Researcher: The target is bacterial 50S ribosomal protein L22: MSLKNYTASTVLNYTPQKARLVLNIIRGMVLSQALEQLAHNSRPKSKKIYHLLLSAASNLSLVETEYDKFKVDSIFAEEAQRLYRSIPRARGTAHRIARRYSRIKVTLAAI

The starting antibody Fv, with each chain numbered sequentially: VH: QVQLQESGPGLVAPSQSLSITCTVSGFSLTDYSLNWVRQPPGKGLEWLGMISGSGNLYYNSALKSRLSISKDNSKSQVFLKMNSLHTDDTARYYCARLRGYDLRYWGQGTTLTVSS VL: DIVLTQSPASLSASVGETVTITCRASGNIDGTLAWYQQKQGKSPQLLVYSASYLKDGVPSRFSGSGSGTQYSLKINSLQPEDFGSYYCQHDDDYIITFGGGTKLEIK

Modelled complex:
């Protein structure tokens, strides 16, 4: 199987530029410290990134006492595809809305 | 070892003020949020407010006008003050440390009785 | 403001049974939900965080699940030491809310 170059990923309804404001704070941190930093951050989507880190830890079968032994080795945002839906031609229908999404990928590594 | 211990007056008359202290050890108050929670006898848990590591304050909106939370980082102490006490404020008062999005560590609590 | 509604308010069950307690949020909370056990005269103790993660040391007969607005705590093979009260909790941008509680009595 081809090597997966990240531990977990998620998609956020958030621009990559805005996501990076949060990601840059935690990049390189010990996992336990990164989780606490995210919980104390009031920016939108901090909870989703927090749960992304928990998902990554779960993918490595880490228990909570091991979070001090891993770091956020890399984390980055890519532009995700904008989604549109076709809308029936009818008076008073909702308009097509372009939503900007980011794909966030994280890699955890042992210290 | 993370430890939290509440201390307070025990018995207070209505209309007076409450002052309770939470003394912590095993961590720095600059790194973690500290929360106050109360539980009236036989009833559920009610969050009162919190002070963040950086000193930001958040209060239960129903009680905000009567509450004041402060801390002294160097003494490892967090203070809860509540004025205009009613008999309905009779409860066990806890301090608890937030970790992530959950209250991971709790003190034993201290009982406040508001009675004339 | 997020409101958490627990059900049932009280529950009686026999040792060895499996029980489920539910917590419904008034809006999407994205799995940011914790479960606590409180034995009489004691402080609450964390069981489950972020909907489904067991705190270290919690017996594996406890499990949490759910997403969006609906969450559950399941206790398999109920033991006598499991009686007490259970609370769900959410943290909405530093504003903490508790469910009303569920009292579990062992027959």
């Amino acid at each position: 199987m081809s090597l997966k170059n990240y531990t977990a990923s998620t998609v956020l309804n958030y621009t990559p530029q805005k996501a990076r404001l949060v990601l840059n704070i935690i990049r390189g941190m010990v996992l336990s410290q990164a989780l606490e930093q995210l919980a104390h951050n009031s920016r939108p989507k901090s909870k989703k990134i927090y749960h992304l880190l928990l998902s990554a830890a779960s993918n490595l079968s880490l228990v909570e006492t091991e979070y001090d032994k891993f770091k956020v080795d890399s984390i980055f945002a890519e532009e995700a595809q904008r989604l549109y839906r076709s809308i029936p031609r009818a008076r008073g229908t909702a308009h097509r809305i372009a939503r900007r999404y980011s794909r966030i990928k994280v890699t955890l590594a042992a210290i | 070892q993370v430890q939290l211990q509440e201390s307070g007056p025990g018995l207070v008359a209505p209309s007076q003020s409450l002052s309770i202290t939470c003394t912590v050890s095993g961590f720095s108050l600059t790194d973690y949020s500290l929360n106050w929670v109360r539980q009236p006898p036989g009833k559920g848990l009610e969050w009162l407010g919190m002070i963040s590591g950086s000193g930001n304050l958040y209060y239960n909106s129903a009680l905000k006008s009567r509450l004041s939370i402060s801390k002294d980082n160097s003494k490892s102490q967090v203070f809860l003050k509540m004025n205009s006490l009613h008999t309905d404020d009779t409860a066990r008062y806890y301090c608890a440390r937030l970790r992530g999005y959950d209250l991971r560590y709790w003190g034993q609590g201290t009982t406040l009785t508001v009675s004339s | 403001d997020i409101v958490l509604t627990q059900s049932p308010a009280s529950l009686s069950a026999s040792v060895g049974e499996t029980v489920t307690i539910t917590c419904r949020a008034s809006g999407n909370i994205d799995g940011t939900l914790a479960w606590y056990q409180q034995k009489q005269g004691k402080s609450p103790q964390l069981l489950v965080y972020s909907a489904s993660y067991l705190k270290d040391g919690v017996p594996s007969r406890f499990s949490g699940s759910g997403s969006g607005t609906q969450y559950s705590l399941k206790i398999n093979s109920l033991q006598p030491e499991d009686f007490g009260s259970y609370y769900c909790q959410h943290d909405d941008d530093y504003i903490i809310t508790f469910g009303g509680g569920t009292k579990l009595e062992i027959k």

All structures and binding effects here are predictions, not measurements.

Are VH Y101S, VL Y49D and VL D56F together likely to strengthen binding?

Modeller: No, they probably weaken it greatly. In the starting design, our baseline, VH Tyr101 rests against the target's Ala39, Lys47 and Tyr50, VL Tyr49 against its Leu54, and VL Asp56 near its like-charged Glu64. The variant has no reliable placement. Losing both rings may outweigh any relief of repulsion, but the swaps can't be separated.

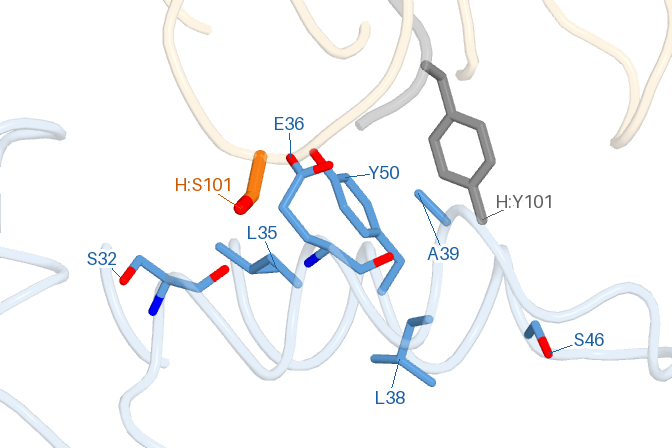
VH Y101S laid onto the earlier pose near target Ala39 and Tyr50, with the old side chain gray, the new one orange and target residues blue. Throughout, dashed lines are the polar contacts of just the one model drawn; the text follows the consensus of the predictions, so the two can differ.

Researcher: VH Y101D alone: keep or toss, binding-wise?

Modeller: Toss; predicted binding is far worse, and the docking becomes uncertain. A short, charged aspartate presumably can't replace this CDR-H3 ring's broad contact with the target's Ala39 and Tyr50, even with Lys47 nearby.

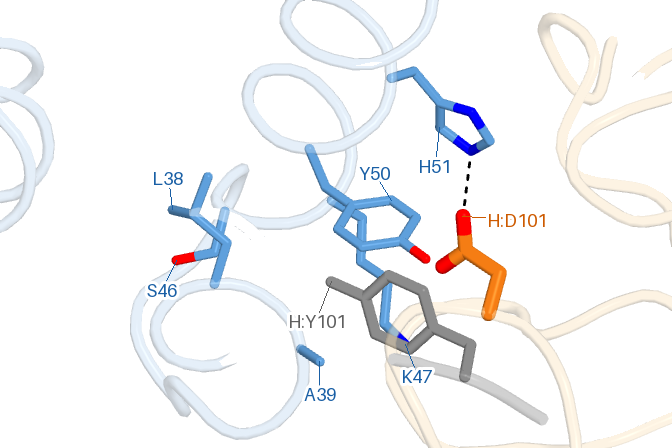
VH Y101D with target Ala39, Lys47 and Tyr50.

Researcher: Is binding better after VH G100R, VL S50A and VL Y53W, or not?

Modeller: Not. It's predicted to be much worse. In the baseline, the VH Gly100 backbone hydrogen-bonds to the target's Glu36, VL Ser50 bonds to its His51, and VL Tyr53 lies against its Leu54. No trustworthy pose emerges afterwards, so the cause stays open.

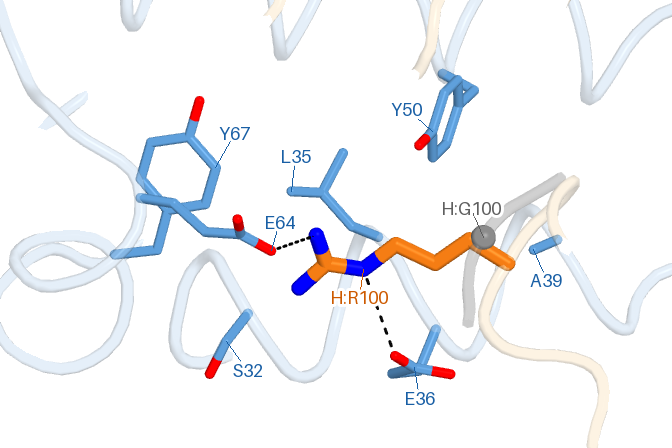
VH G100R with target Leu35, Glu36, Tyr50 and Tyr67.

Researcher: Rate VL Y94G: helps, hurts, or neutral?

Modeller: About neutral, by prediction, so the baseline stays. This CDR-L3 tyrosine leans on the target's His40 and hydrogen-bonds to its backbone, whereas glycine makes no lasting contact. A new bond from VL Tyr53 to the backbone of target Ser55 may compensate.

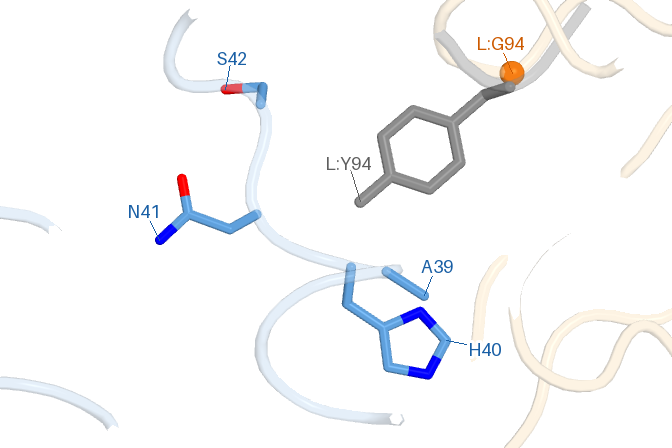
VL Y94G beside target His40.

Researcher: Does VH G100F compromise recognition of the target?

Modeller: No, predicted recognition improves, and this becomes the baseline. Glycine offers only a backbone bond to the target's Glu36; phenylalanine nestles against its helical residues Leu35, Glu36, Tyr50 and Tyr67. Covering that largely nonpolar patch plausibly outweighs losing the contacts of VH Tyr101 with target Lys47 and VL Ser50 with target His51. VL Asp56 also stops crowding the target's like-charged Glu64.

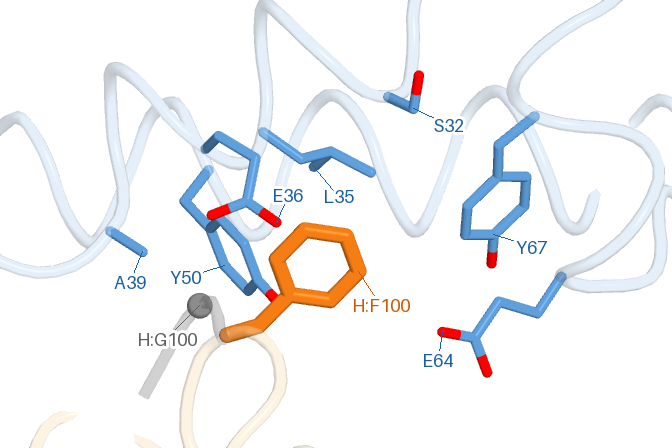
VH G100F among target Leu35, Glu36, Tyr50 and Tyr67.

Researcher: Are VL Y53L, D93S and Y94K likely to strengthen binding?

Modeller: No, they probably weaken it severely. VL Tyr53 covers the target's Leu54, while VL Asp93 grazes its His40 and VL Tyr94 presses against it. With all three replaced, the complex can't be modelled with confidence. Losing aromatic surface in both CDR-L2 and CDR-L3 is one possible reason.

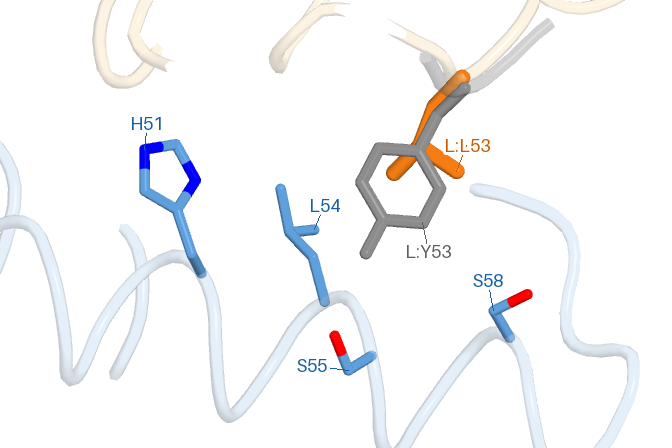
VL Y53L with target His51, Leu54 and Ser55.

Researcher: VL T32I: keep or toss?

Modeller: Keep; predicted binding improves, giving a new baseline. Both side chains at this CDR-L1 position lie against the target's Lys47, but isoleucine may better suit the lysine's hydrocarbon stem. VL Asp30 also switches its salt bridge from target Lys48 to Lys47.

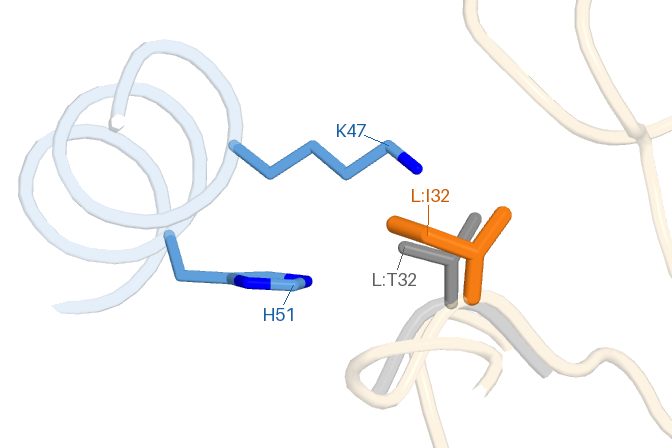
VL T32I beside target Lys47 and His51.

Researcher: Is binding better after VH R104H, or not?

Modeller: Not. It's computed to be far worse. This CDR-H3 arginine lies along the target's Glu64 and forms a salt bridge with it; the histidine variant finds no dependable pose. Histidine is shorter and mostly uncharged, so reach and positive charge probably both matter.

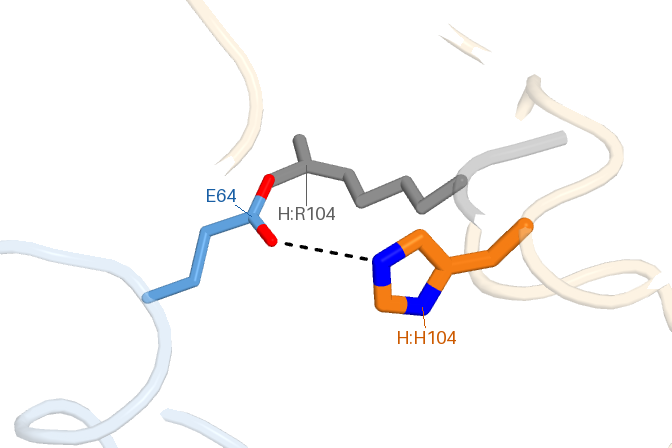
VH R104H with target Glu64.

Researcher: Rate VL Y49N, Y53L and D56G together: helps, hurts, or neutral?

Modeller: The set hurts badly in the predictions. At VL framework position 49, tyrosine sits against the target's Leu54, which asparagine only brushes. VL Leu53 preserves the old tyrosine's contact with Leu54, but VL Gly56 gives up aspartate's contact with target Val63. Thinner coverage of these hydrophobic residues could explain it, though no swap is isolated.

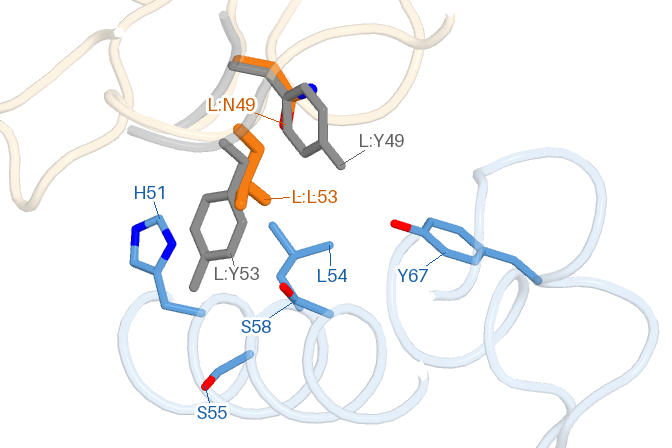
VL Y53L and Y49N with target His51, Leu54 and Tyr67.

Researcher: Does VL Y94G compromise recognition on the present baseline?

Modeller: Yes, predicted recognition is heavily compromised. Both VL Tyr94 and VH Tyr101 lose contact with the target's His40. Salt bridges from VH Arg99 to target Glu36 and VL Asp30 to target Lys47 also go, although VH Phe100 gains a backbone bond to Glu36. The same swap looks neutral before VH G100F and VL T32I, so its cost seems to depend on the surrounding interface.

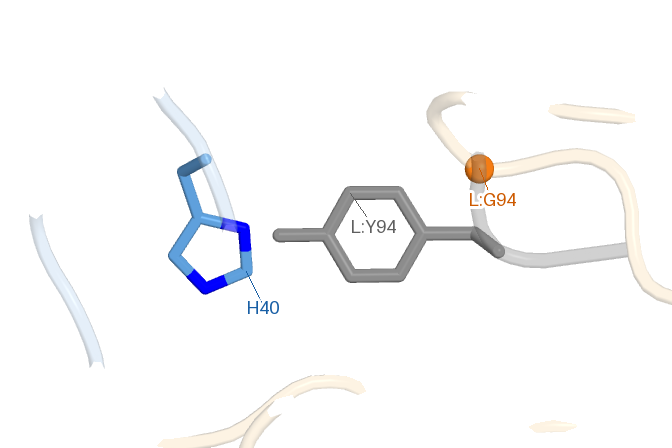
VL Y94G beside target His40.

Researcher: Are VH Y32K, VH L98Q and VL G31D likely to strengthen binding?

Modeller: No, they're probably neutral, and the baseline stands. VH Lys32 forms a salt bridge with the target's Glu36, where tyrosine has no steady partner. VH Gln98 hydrogen-bonds to target His40, which leucine only skims, and VL position 31 remains marginal to target His51. Losses may cancel the gains: VH Tyr101 leaves His40, VH Arg104 loses its packing on target Glu64, and the VL Asp30 bridge to target Lys47 breaks.

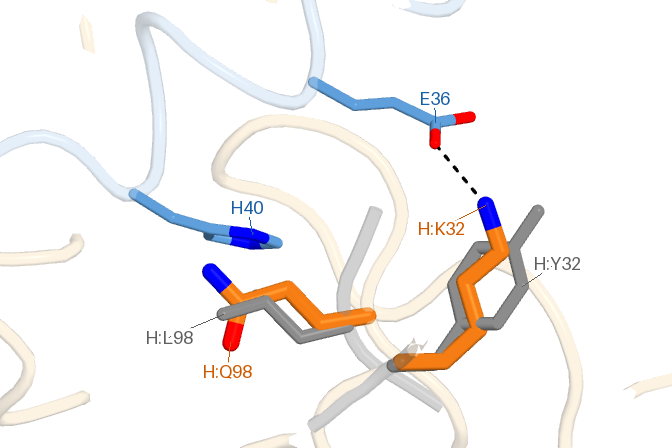
VH L98Q and Y32K with target Glu36 and His40, the old binder laid onto the new pose.

Researcher: VL D91Y: keep or toss, binding-wise?

Modeller: Toss; predicted binding worsens. Aspartate and tyrosine both touch and hydrogen-bond to the target's His40, so the bulkier ring may be disturbing its neighbours. VH Tyr101 loses His40, and VH Arg99 and VL Asp30 lose their bridges to target Glu36 and Lys47. New links to those residues, from VH Phe100 and VL Asp92 respectively, apparently don't compensate.

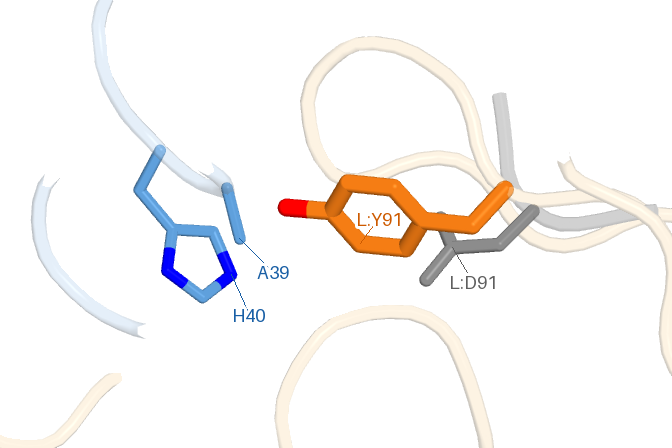
VL D91Y with target Ala39 and His40.

Researcher: Is binding better after VH Y101V, or not?

Modeller: Not. It's expected to be much worse. Tyrosine spans the target's Ala39, His40 and Tyr50 and bonds to the His40 backbone; valine hardly reaches them. The pose shifts, and VH Phe100 loses target Tyr50. Since aspartate also fares poorly here, the ring's size and shape seem to count, beyond simple hydrophobicity.

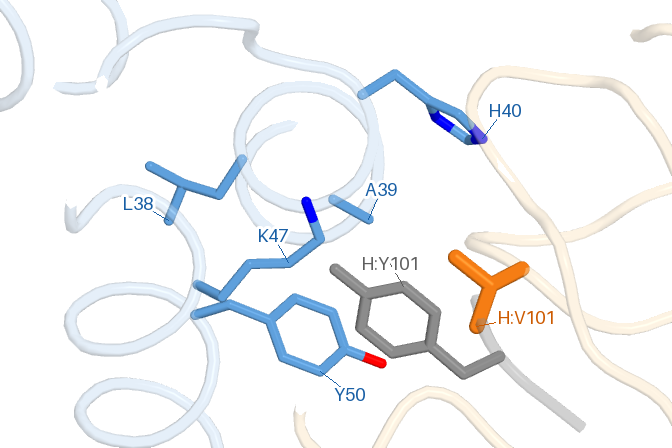
VH Y101V with target Ala39, His40 and Tyr50.

Researcher: Rate VH F100W: helps, hurts, or neutral?

Modeller: Roughly neutral in the predictions, so phenylalanine stays. Tryptophan covers the same patch, extends to the target's Ser32 and Glu64, and hydrogen-bonds to the Ser32 backbone. VL Lys55 gains a salt bridge to Glu64 as VH Arg99 loses one. Phenylalanine may already capture most of what this patch offers.

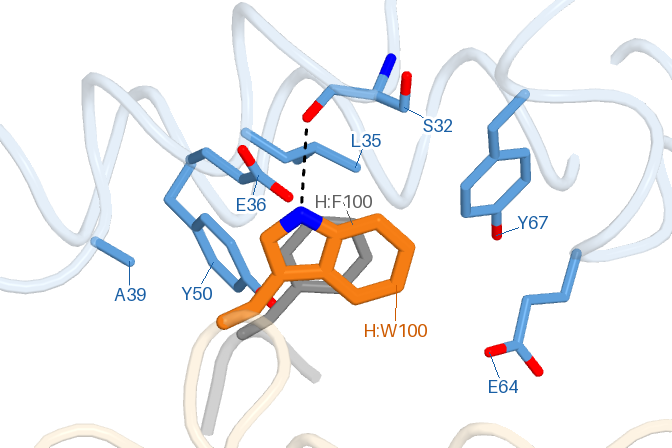
VH F100W among target Ser32, Leu35, Tyr50 and Tyr67.

Researcher: Does VL S50G compromise recognition?

Modeller: Yes, modelled recognition suffers greatly. Serine and glycine alike only graze the target's Tyr50, His51 and Leu54, so local contacts don't explain it. Glycine might loosen CDR-L2. Elsewhere, VH Tyr32 gains contacts with target Glu36 and His40, while VH Tyr101 leaves His40 and VL Asp30 loses its bridge to target Lys47.

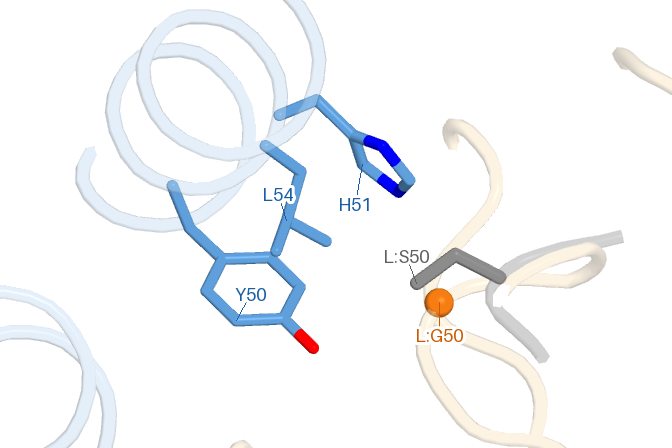
VL S50G with target Tyr50, His51 and Leu54.

Researcher: Are VH Y32K, VH N56D and VL K55A likely to strengthen binding?

Modeller: Yes, likely, and all three enter the baseline. VH Lys32 bridges to the target's Glu36, unlike the idle tyrosine, while VH Arg99 loses its own bridge there. VH position 56 has no stable target contact either way. VL Ala55 brushes target Glu64, where lysine makes no steady contact, and VL Asp56 now rests on Glu64 with a backbone hydrogen bond. The VL Asp30 bridge to target Lys47 goes. Y32K also features in a neutral round, so credit belongs to the combination.

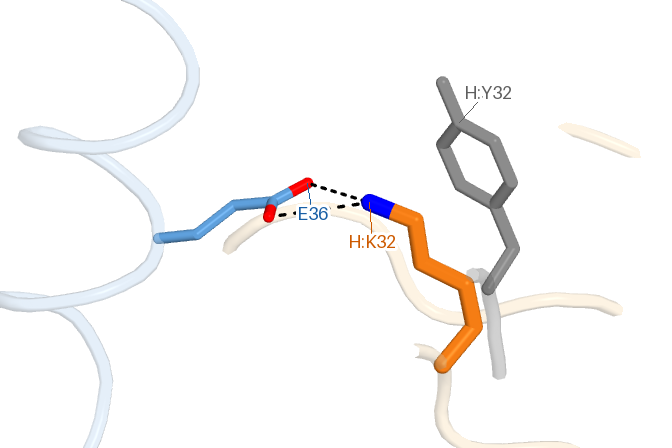
VH Y32K with target Glu36.

Researcher: Which design is best overall?

Modeller: That one, carrying VH Y32K, N56D and G100F with VL T32I and K55A. It has a confidently modelled interface and is predicted to bind far better than the start: VH: QVQLQESGPGLVAPSQSLSITCTVSGFSLTDKSLNWVRQPPGKGLEWLGMISGSGDLYYNSALKSRLSISKDNSKSQVFLKMNSLHTDDTARYYCARLRFYDLRYWGQGTTLTVSS VL: DIVLTQSPASLSASVGETVTITCRASGNIDGILAWYQQKQGKSPQLLVYSASYLADGVPSRFSGSGSGTQYSLKINSLQPEDFGSYYCQHDDDYIITFGGGTKLEIK

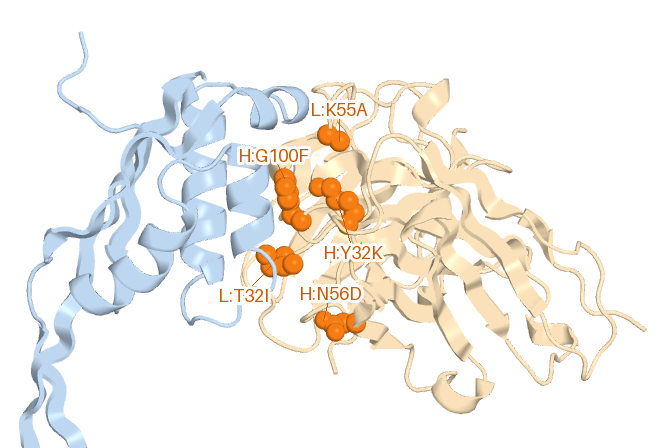
The final complex, with the target pale blue, the binder pale orange and side chains that differ from the start as orange spheres.

Researcher: What does this target want from a binder?

Modeller: The predictions favor an aromatic core: phenylalanine or tryptophan at VH 100 over the target's Leu35, Tyr50 and Tyr67, and tyrosine at VH 101 across its Ala39, His40 and Tyr50. They favor VL Asp91 and Tyr94 around target His40, and hydrophobic VL Ile32 against target Lys47.

The target's acidic residues appear to suit long, positive side chains: VH Arg104 and Arg99 at Glu64 and, less certainly, VH Lys32 at Glu36. VL Tyr49 and Tyr53, ending up against target Tyr67 and Leu54 respectively, look worth keeping, though neither is changed alone.

The predictions argue against shrinking VH Tyr101, histidine at VH 104, tyrosine at VL 91, and glycine at VL 50 or, in the improved interface, VL 94. Extra contacts alone don't guarantee better predicted binding, and a swap tolerated on one baseline can be costly on another.